Q: The target is the probable septum site-determining protein MinC from Prochlorococcus marinus subsp. pastoris.

Target sequence: MKLILRGIANEFIKSFSFKNFEIDQNFFDKLITKEAPAAANLITENEKINSYELAKLKLILEKHFIKLSNIYSNNRETVLSGKSLKINSTFLKIKDLENQLPLDPSYLKKDILHKGTVRSGDRISSNGDLFIIGDVNPGAIISANNNVYVWGKLFGIAFAGKNGNKNASVASLYLNPLQLRICEIVAIGPKEKPKGQHPEIAILEDNKIIIKPYFLNQNL

Starting antibody Fv: VH: EVQLVQSGAEVKKPGSSVKVSCKASGYTFSKYIISWVRQAPGQGLEWMGQIIPYFDTAYYAQKFQGRVTITADESTSTAYMELSSLRSEDTAVYYCAREPLLSYYFDYWGQGTLVTVSS VL: NFMLTQPHSVSESPGKTVTISCTRSSGSIARHYVQWYQQRPGSAPTTVIYRDNQRPSGVPDRFSGSIDSSSNSASLTISGLKTEDEADYYCQSYDHVNLDYVFGGGTKLTVL

Backbone model:
């Protein structure tokens, strides 16, 4: 089962149980979008989804400012469920469901390599990974759809995974930011400076930003 | 300033219905969820249901399904909660509460409306 | 549904620190956000902590929230306790199975 949001197919199967109808909070929290209202299409194959389950999915999407615009399914009961909720719902053969997926699965990932100091008042944004060879001064803002890597001292604001990638990370040679953000989770920089000048990485774990040593020899 | 101003106290007979209003101001009404939460005298908070005005989607706690109706009028920035088949145990203060999108918590509350159900 | 269990009452002297617990009966508290609401007598609730540990604008920094995964509980901590902090405190979390809002039973804080 796939949810097509902003032309990107998002896998949905592992986090959603139709038999017991349980919505995985982490899955939907990762679908948070900054641009609202965004439209989404649900593509299912043989999955049987009743109207109560579909109404719960519709509600969760709407709480994230996402409109469920179309349902395409090879299961007639799922189509009837969608129609009962006044959602455009179409029965399709499995072969024809593929025509509803993005034709070009590549996204506009543009990694940026920036050489030099990012000064106060500067903003650098990447649609992929962001690599900074230099320092990021207080008052600077750097952001990326994926990972942020600072080969230098990070004092400003860093925002990784800004389009919902909870596996995104922020790494630097001296991780002392004013603010860290990974996906929708924000952490204020600690009052205390890092005790060492060792590379550190910030990751999202259990909806909290965790800072760990980043040792190149361990391939982490 | 964000404000949620509710209609005044009501005294009702068992078996009747009550409709409480919640007029919102100081923000874009359609972009926030309005929930209804009640509190019986000396008791805790109990969520009843919500509406997402932008989508005109209401959703109710299982306990109240079939007795509660929540609506919104975007033109007046007002949400309504109607509770039918009233019983004495429905005597409570009824609150509307605003929920930001993407949040699952309430950031502003109305002043409350006392509904007394007595024979 | 899961339940959120709070102590019925807590008390402490002005200037001291108090901690109010909120224990989740099933599922991991670390996977779901916890909110805290303050309700003074005769007043509507107000939000003092959201998303485990965030303070709304205007809430003093002496209010803090934390999560303890080992006890499956959340805590509201109020330092530098003032008489104006005397209120009922409710924790809350969202139930993603039933799509409803679960409140704790409430804790009456008395400032002696």
């Amino acid at each position: 089962m796939k949810l097509i949001l902003r032309g990107i197919a998002n896998e949905f199967i592992k986090s959603f149980s139709f038999k017991n109808f349980e919505i995985d909070q982490n899955f939907f929290d990762k679908l948070i979008t900054k641009e609202a209202p965004a439209a989404a299409n649900l593509i299912t194959e043989n999955e049987k989804i009743n109207s109560y389950e579909l109404a719960k999915l519709k509600l969760i999407l709407e709480k994230h400012f996402i409109k469920l615009s179309n349902i395409y399914s090879n299961n007639r009961e799922t189509v009837l469920s969608g129609k009962s909720l006044k959602i455009n719902s179409t029965f399709l053969k499995i072969k024809d469901l593929e025509n509803q997926l993005p034709l070009d699965p590549s996204y506009l990932k543009k990694d940026i390599l920036h050489k030099g100091t990012v000064r106060s008042g500067d903003r650098i944004s990447s649609n992929g990974d962001l690599f900074i060879i230099g320092d990021v001064n207080p008052g600077a803002i750097i952001s990326a759809n994926n990972n942020v890597y600072v080969w230098g001292k990070l004092f400003g604001i860093a925002f990784a995974g800004k389009n919902g990638n909870k596996n995104a990370s922020v790494a630097s040679l001296y991780l002392n930011p004013l603010q860290l953000r990974i996906c929708e989770i924000v952490a204020i920089g600690p009052k205390e400076k890092p005790k060492g000048q060792h590379p550190e990485i910030a990751i999202l774990e259990d909806n909290k930003i965790i800072i760990k040593p980043y040792f190149l020899n361990q391939n982490l | 300033e964000v404000q949620l101003v509710q209609s005044g106290a009501e005294v009702k007979k068992p078996g009747s219905s009550v409709k409480v209003s919640c007029k919102a101001s100081g923000y874009t009404f359609s972009k926030y969820i309005i929930s209804w939460v009640r509190q019986a005298p000396g008791q805790g908070l109990e969520w009843m249901g919500q509406i997402i005005p932008y989508f005109d989607t209401a959703y109710y706690a299982q306990k109240f399904q079939g007795r509660v109706t929540i609506t919104a009028d975007e033109s007046t920035s007002t949400a309504y909660m109607e509770l039918s088949s009233l019983r004495s145990e429905d005597t409570a203060v009824y609150y509307c509460a605003r929920e930001p999108l993407l949040s699952y918590y309430f950031d502003y509350w109305g002043q409350g409306t006392l509904v007394t159900v007595s024979s | 549904n899961f339940m959120l269990t709070q102590p019925h009452s807590v008390s402490e002297s002005p200037g001291k620190t108090v901690t109010i617990s909120c224990t989740r009966s099933s599922g991991s508290i670390a996977r779901h956000y916890v909110q805290w609401y303050q309700q003074r007598p005769g007043s509507a609730p107000t939000t003092v902590i959201y998303r485990d540990n965030q303070r709304p604008s205007g809430v003093p920094d002496r209010f803090s929230g934390s999560i303890d995964s080992s006890s499956n509980s959340a805590s509201l901590t109020i330092s530098g306790l003032k008489t104006e902090d005397e209120a009922d405190y409710y924790c809350q979390s969202y139930d993603h199975v039933n799509l409803d809002y679960v409140f704790g039973g409430g804790t009456k804080l008395t400032v002696l």

A: All structures and outcomes here are computed predictions, untested by experiment.

Q: Numbering each chain sequentially, does light-chain Tyr33 to Glu hurt binding?

A: Yes, it probably hurts predicted binding, so the starting design remains the baseline. This CDR-L1 tyrosine only grazes target Gln25. Glutamate forms a salt bridge with target Lys212, but the pose shifts: heavy-chain Tyr104 and light-chain Tyr94 stop packing against target Lys63, and Tyr104 loses its hydrogen bond to target His64. Those losses may outweigh the new charge pair.

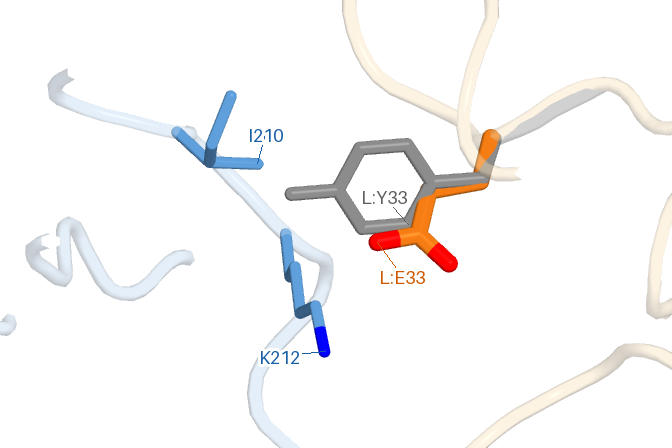
Light-chain Tyr33 to Glu, with the old side chain in gray, the new one in orange, and target Ile210 and Lys212 in blue. Here and below, any dashes link polar atoms that lie close in one sampled model; the text goes by what most predictions agree on, which may be fewer bonds.

Q: Is it true that light-chain Asn98 to Glu would leave binding unaffected?

A: Yes, predicted binding is essentially unaffected, and the baseline stays. In CDR-L3, asparagine brushes target Lys56, and glutamate brushes both Lys56 and Tyr52 in a shifted pose. No salt bridge forms with the lysine, which may be why the charge adds nothing.

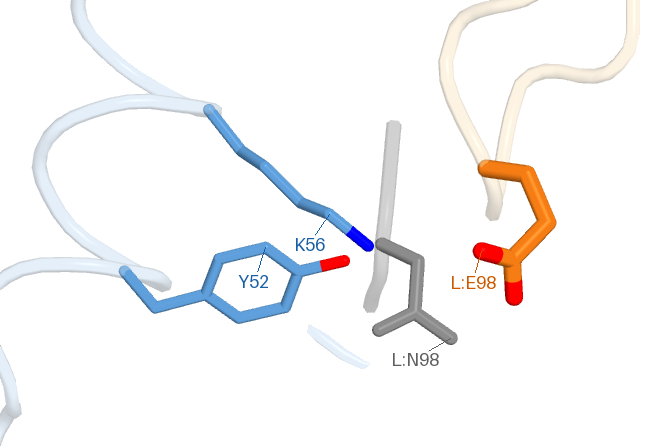
Light-chain Asn98 to Glu, with target Tyr52 and Lys56.

Q: Is binding enhanced by light-chain Tyr33 to Met together with light-chain Leu99 to Tyr?

A: No, it is predicted to be diminished, and neither is kept. Tyr33 hardly engages the target, whereas Leu99 in CDR-L3 rests against target Lys56, Leu59 and Ile60. The variant has no reliable modelled pose, and this trial cannot separate the two substitutions.

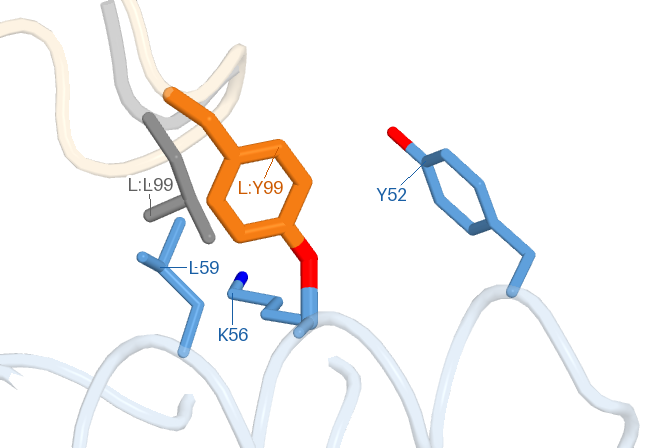
Light-chain Leu99 to Tyr, with target Tyr52, Lys56 and Leu59.

Q: I wonder whether heavy-chain Leu101 to Tyr plus light-chain Tyr33 to Trp makes a weaker binder.

A: Not weaker; it is predicted to be stronger, and both enter the baseline. In CDR-H3, the new tyrosine keeps leucine's contacts with target Lys63 and Phe65 and also reaches Glu62. The tryptophan, like its predecessor, only skims target Gln25. The pose shifts too, bringing heavy-chain Leu102 against target Phe28, and neither substitution can take sole credit.

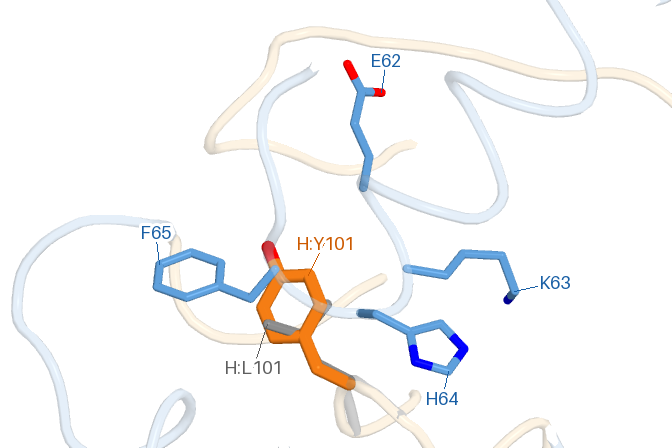
Heavy-chain Leu101 to Tyr, with target Glu62, Lys63, His64 and Phe65.

Q: True or false: heavy-chain Tyr54 to Gln would outperform the baseline.

A: False, it is predicted to underperform by a wide margin, so tyrosine stays. Its ring, in CDR-H2, lies against target Pro37 and Phe65. Flexible, polar glutamine plausibly suits that nonpolar patch poorly, though there is no dependable pose to show it.

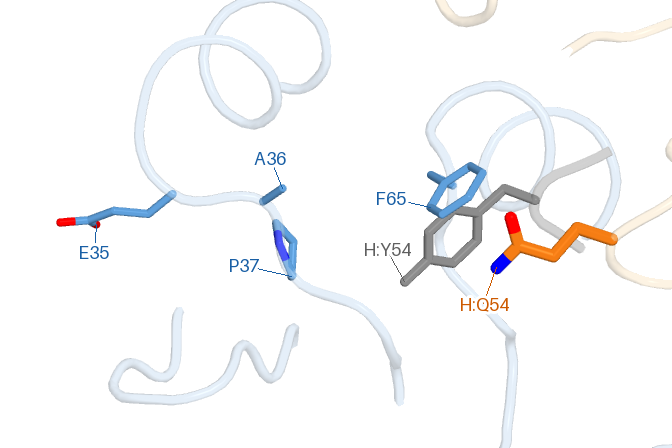
Heavy-chain Tyr54 to Gln, with target Glu35, Ala36, Pro37 and Phe65.

Q: Is light-chain His96 to Asn something I'd regret ordering, binding-wise?

A: Not really; predicted binding is about the same, and the baseline stands. This CDR-L3 histidine sits at the fringe of target Phe18 and Phe21. Asparagine hydrogen-bonds to target Glu22 and the Ile23 backbone, but such bonds may merely replace ones made with water.

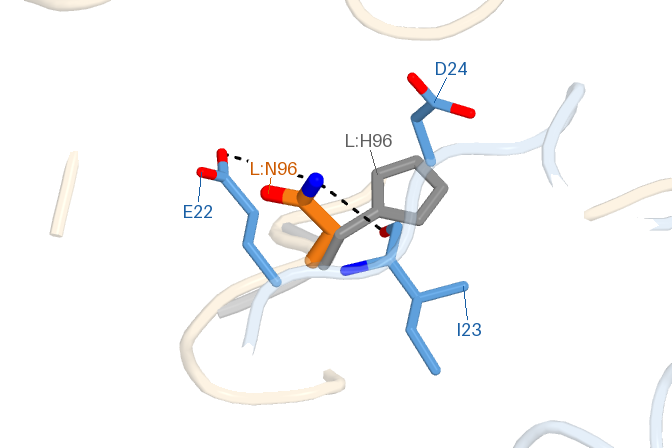
Light-chain His96 to Asn, with target Glu22, Ile23 and Asp24.

Q: Does light-chain Leu99 to Tyr hurt binding on its own?

A: Yes, it severely hurts predicted binding, and leucine is retained. Leucine fits against Lys56, Leu59 and Ile60 on a target helix, where a larger, rigid ring may not have room. That remains an inference, as the variant cannot be placed with confidence.

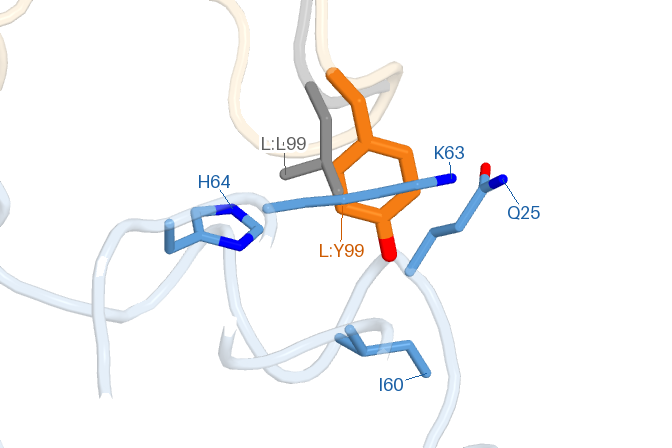
Light-chain Leu99 to Tyr, with target Gln25, Ile60, Lys63 and His64.

Q: Is it true that light-chain His96 to Leu would leave binding unaffected?

A: No, binding is predicted to rise, and Leu96 joins the baseline. Where histidine makes only glancing contact, leucine packs against target Ile60. Since polar asparagine brings no gain here, the benefit likely comes from covering nonpolar surface.

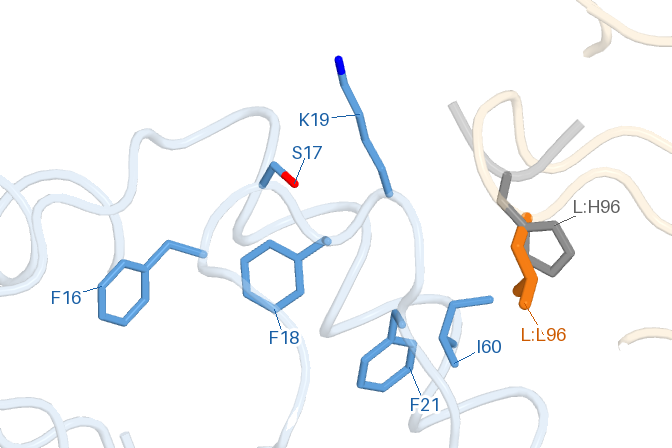
Light-chain His96 to Leu, with target Phe16, Phe18, Phe21 and Ile60.

Q: Is binding enhanced by heavy-chain Leu102 to Tyr with light-chain Arg51 to Tyr?

A: No, it is essentially unaltered in the prediction, so neither carries forward. Leu102 in CDR-H3 touches target Phe28, Ile32 and His64; tyrosine gives up Phe28 and adds hydrogen bonds to target Asp29 and Arg123. In CDR-L2, Arg51 scarcely reaches target Asp29, while Tyr51 hydrogen-bonds to target Arg123 and meets Ile141. However, the pose shifts and light-chain Leu96 leaves target Ile60, perhaps cancelling the gains.

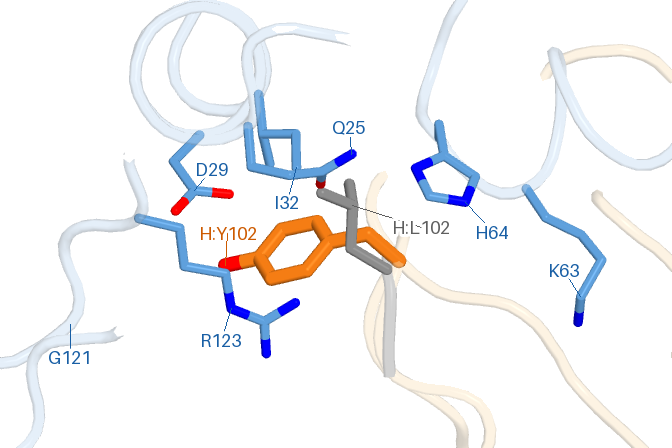
Heavy-chain Leu102 to Tyr, with target Asp29, Ile32, His64 and Arg123.

Q: Can you tell me if heavy-chain Tyr104 to Phe makes this a weaker binder?

A: Yes, it is predicted to be far weaker, and the baseline holds. This CDR-H3 tyrosine packs against target Lys63 and His64 and hydrogen-bonds to His64. Phenylalanine lacks only the hydroxyl, which suggests that this bond matters, although the variant yields no trustworthy pose.

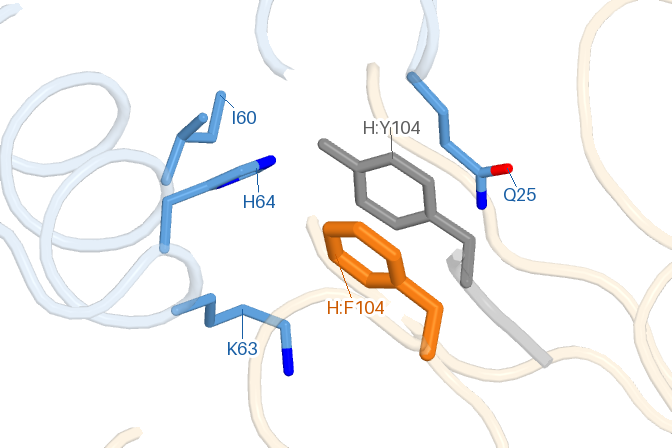
Heavy-chain Tyr104 to Phe, with target Gln25, Ile60, Lys63 and His64.

Q: True or false: heavy-chain Leu102 to Asn with light-chain Leu96 to Phe would outperform the baseline.

A: True, it is predicted to do slightly better, and it becomes the baseline. Asn102 preserves leucine's backbone hydrogen bond with target Lys63, trades contact with target Ile32 for Phe18, and adds a hydrogen bond to target His64. Phe96 keeps target Ile60 and extends to Phe16 and Phe18, suitable neighbors for an aromatic ring. The CDR-L1 backbone also gains hydrogen bonds to target Ser17 and Lys19. Either substitution, or both, could be responsible.

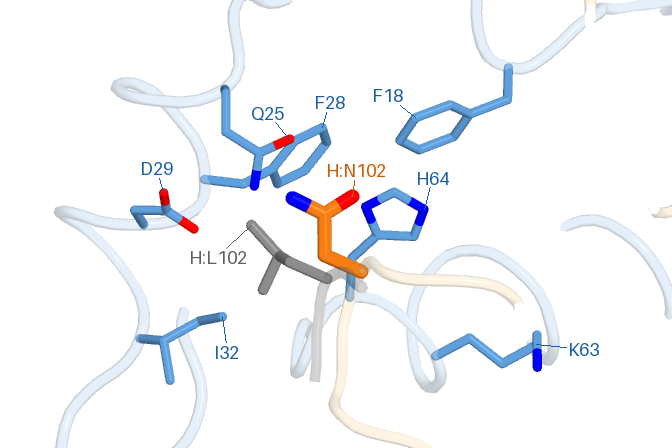
Heavy-chain Leu102 to Asn, with target Phe18, Phe28, Ile32, Lys63 and His64.

Q: Would I regret ordering heavy-chain Tyr101 to Met?

A: Not really; expected binding is about the same, and tyrosine stays. Methionine loses target Glu62 but still covers Lys63 and Phe65, so a ring appears unnecessary here.

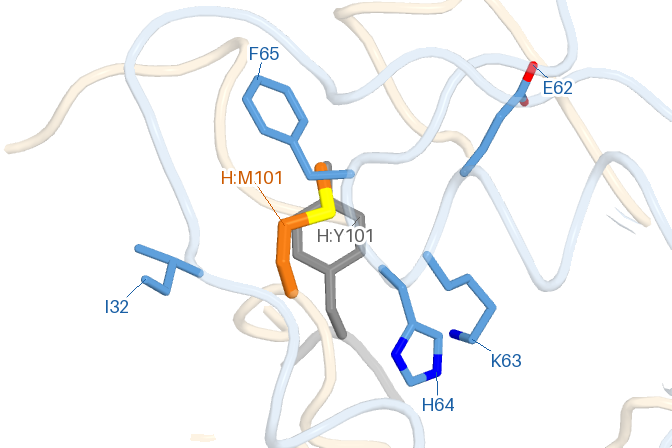
Heavy-chain Tyr101 to Met, with target Glu62, Lys63 and Phe65.

Q: Does light-chain His32 to Glu hurt binding?

A: No, modelled binding is essentially unchanged, and the baseline keeps histidine. Both residues at this CDR-L1 position touch target Ser17 and bond through their backbone to target Lys19. Glutamate adds a hydrogen bond to Ser17 without evident benefit.

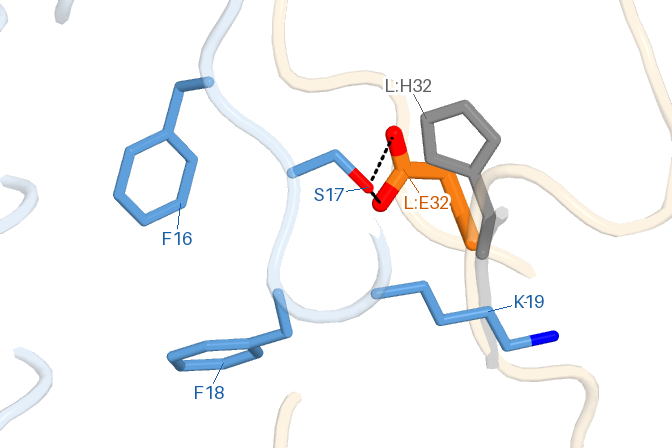
Light-chain His32 to Glu, with target Phe16, Ser17, Phe18 and Lys19.

Q: Is it true that light-chain His32 to Ala would leave binding unaffected?

A: Yes, it is predicted to be essentially unaffected, so the baseline remains. Alanine loses target Ser17 and Lys19 and only brushes Gln25, while heavy-chain Asn102 gains hydrogen bonds to the backbone of target Phe28 and Asp29. With histidine, glutamate and alanine all comparable, this side chain seems to matter little.

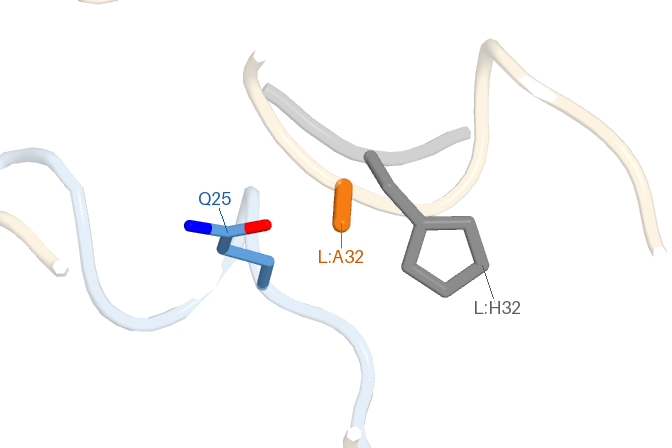
Light-chain His32 to Ala, with target Gln25.

Q: Which design is best overall?

A: The one carrying heavy-chain Leu101 to Tyr and Leu102 to Asn, with light-chain Tyr33 to Trp and His96 to Phe. It is predicted to bind far better than the start, with moderate confidence in its modelled interface.

Its sequence: VH: EVQLVQSGAEVKKPGSSVKVSCKASGYTFSKYIISWVRQAPGQGLEWMGQIIPYFDTAYYAQKFQGRVTITADESTSTAYMELSSLRSEDTAVYYCAREPYNSYYFDYWGQGTLVTVSS VL: NFMLTQPHSVSESPGKTVTISCTRSSGSIARHWVQWYQQRPGSAPTTVIYRDNQRPSGVPDRFSGSIDSSSNSASLTISGLKTEDEADYYCQSYDFVNLDYVFGGGTKLTVL

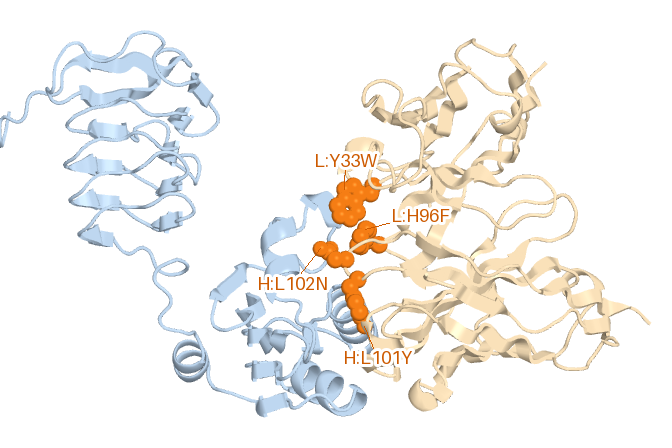
The final complex, with the target in pale blue, the binder in pale orange, and side chains that differ from the start as orange spheres.

Q: What does this target want from a binder?

A: The predictions favor a close fit around target Glu62 to Phe65. Target Lys63 is central, forming a salt bridge with heavy-chain Glu99 and a hydrogen bond with light-chain Tyr101, though no trial varies those two. The clearest preferences are tyrosine's ring at heavy-chain 54, its hydroxyl at heavy-chain 104, leucine at light-chain 99, and a hydrophobic side chain at light-chain 96 that reaches target Ile60.

Heavy-chain 101 accepts tyrosine or methionine, and light-chain 32 is tolerant. Heavy-chain Asn102 and light-chain Trp33, which ends up against target Phe18 and Lys19, are supported only as parts of paired substitutions. The predictions argue against glutamine at heavy-chain 54, phenylalanine at heavy-chain 104, tyrosine at light-chain 99 and probably glutamate at light-chain 33, and they give little reward for extra hydrogen bonds at the edge of the interface.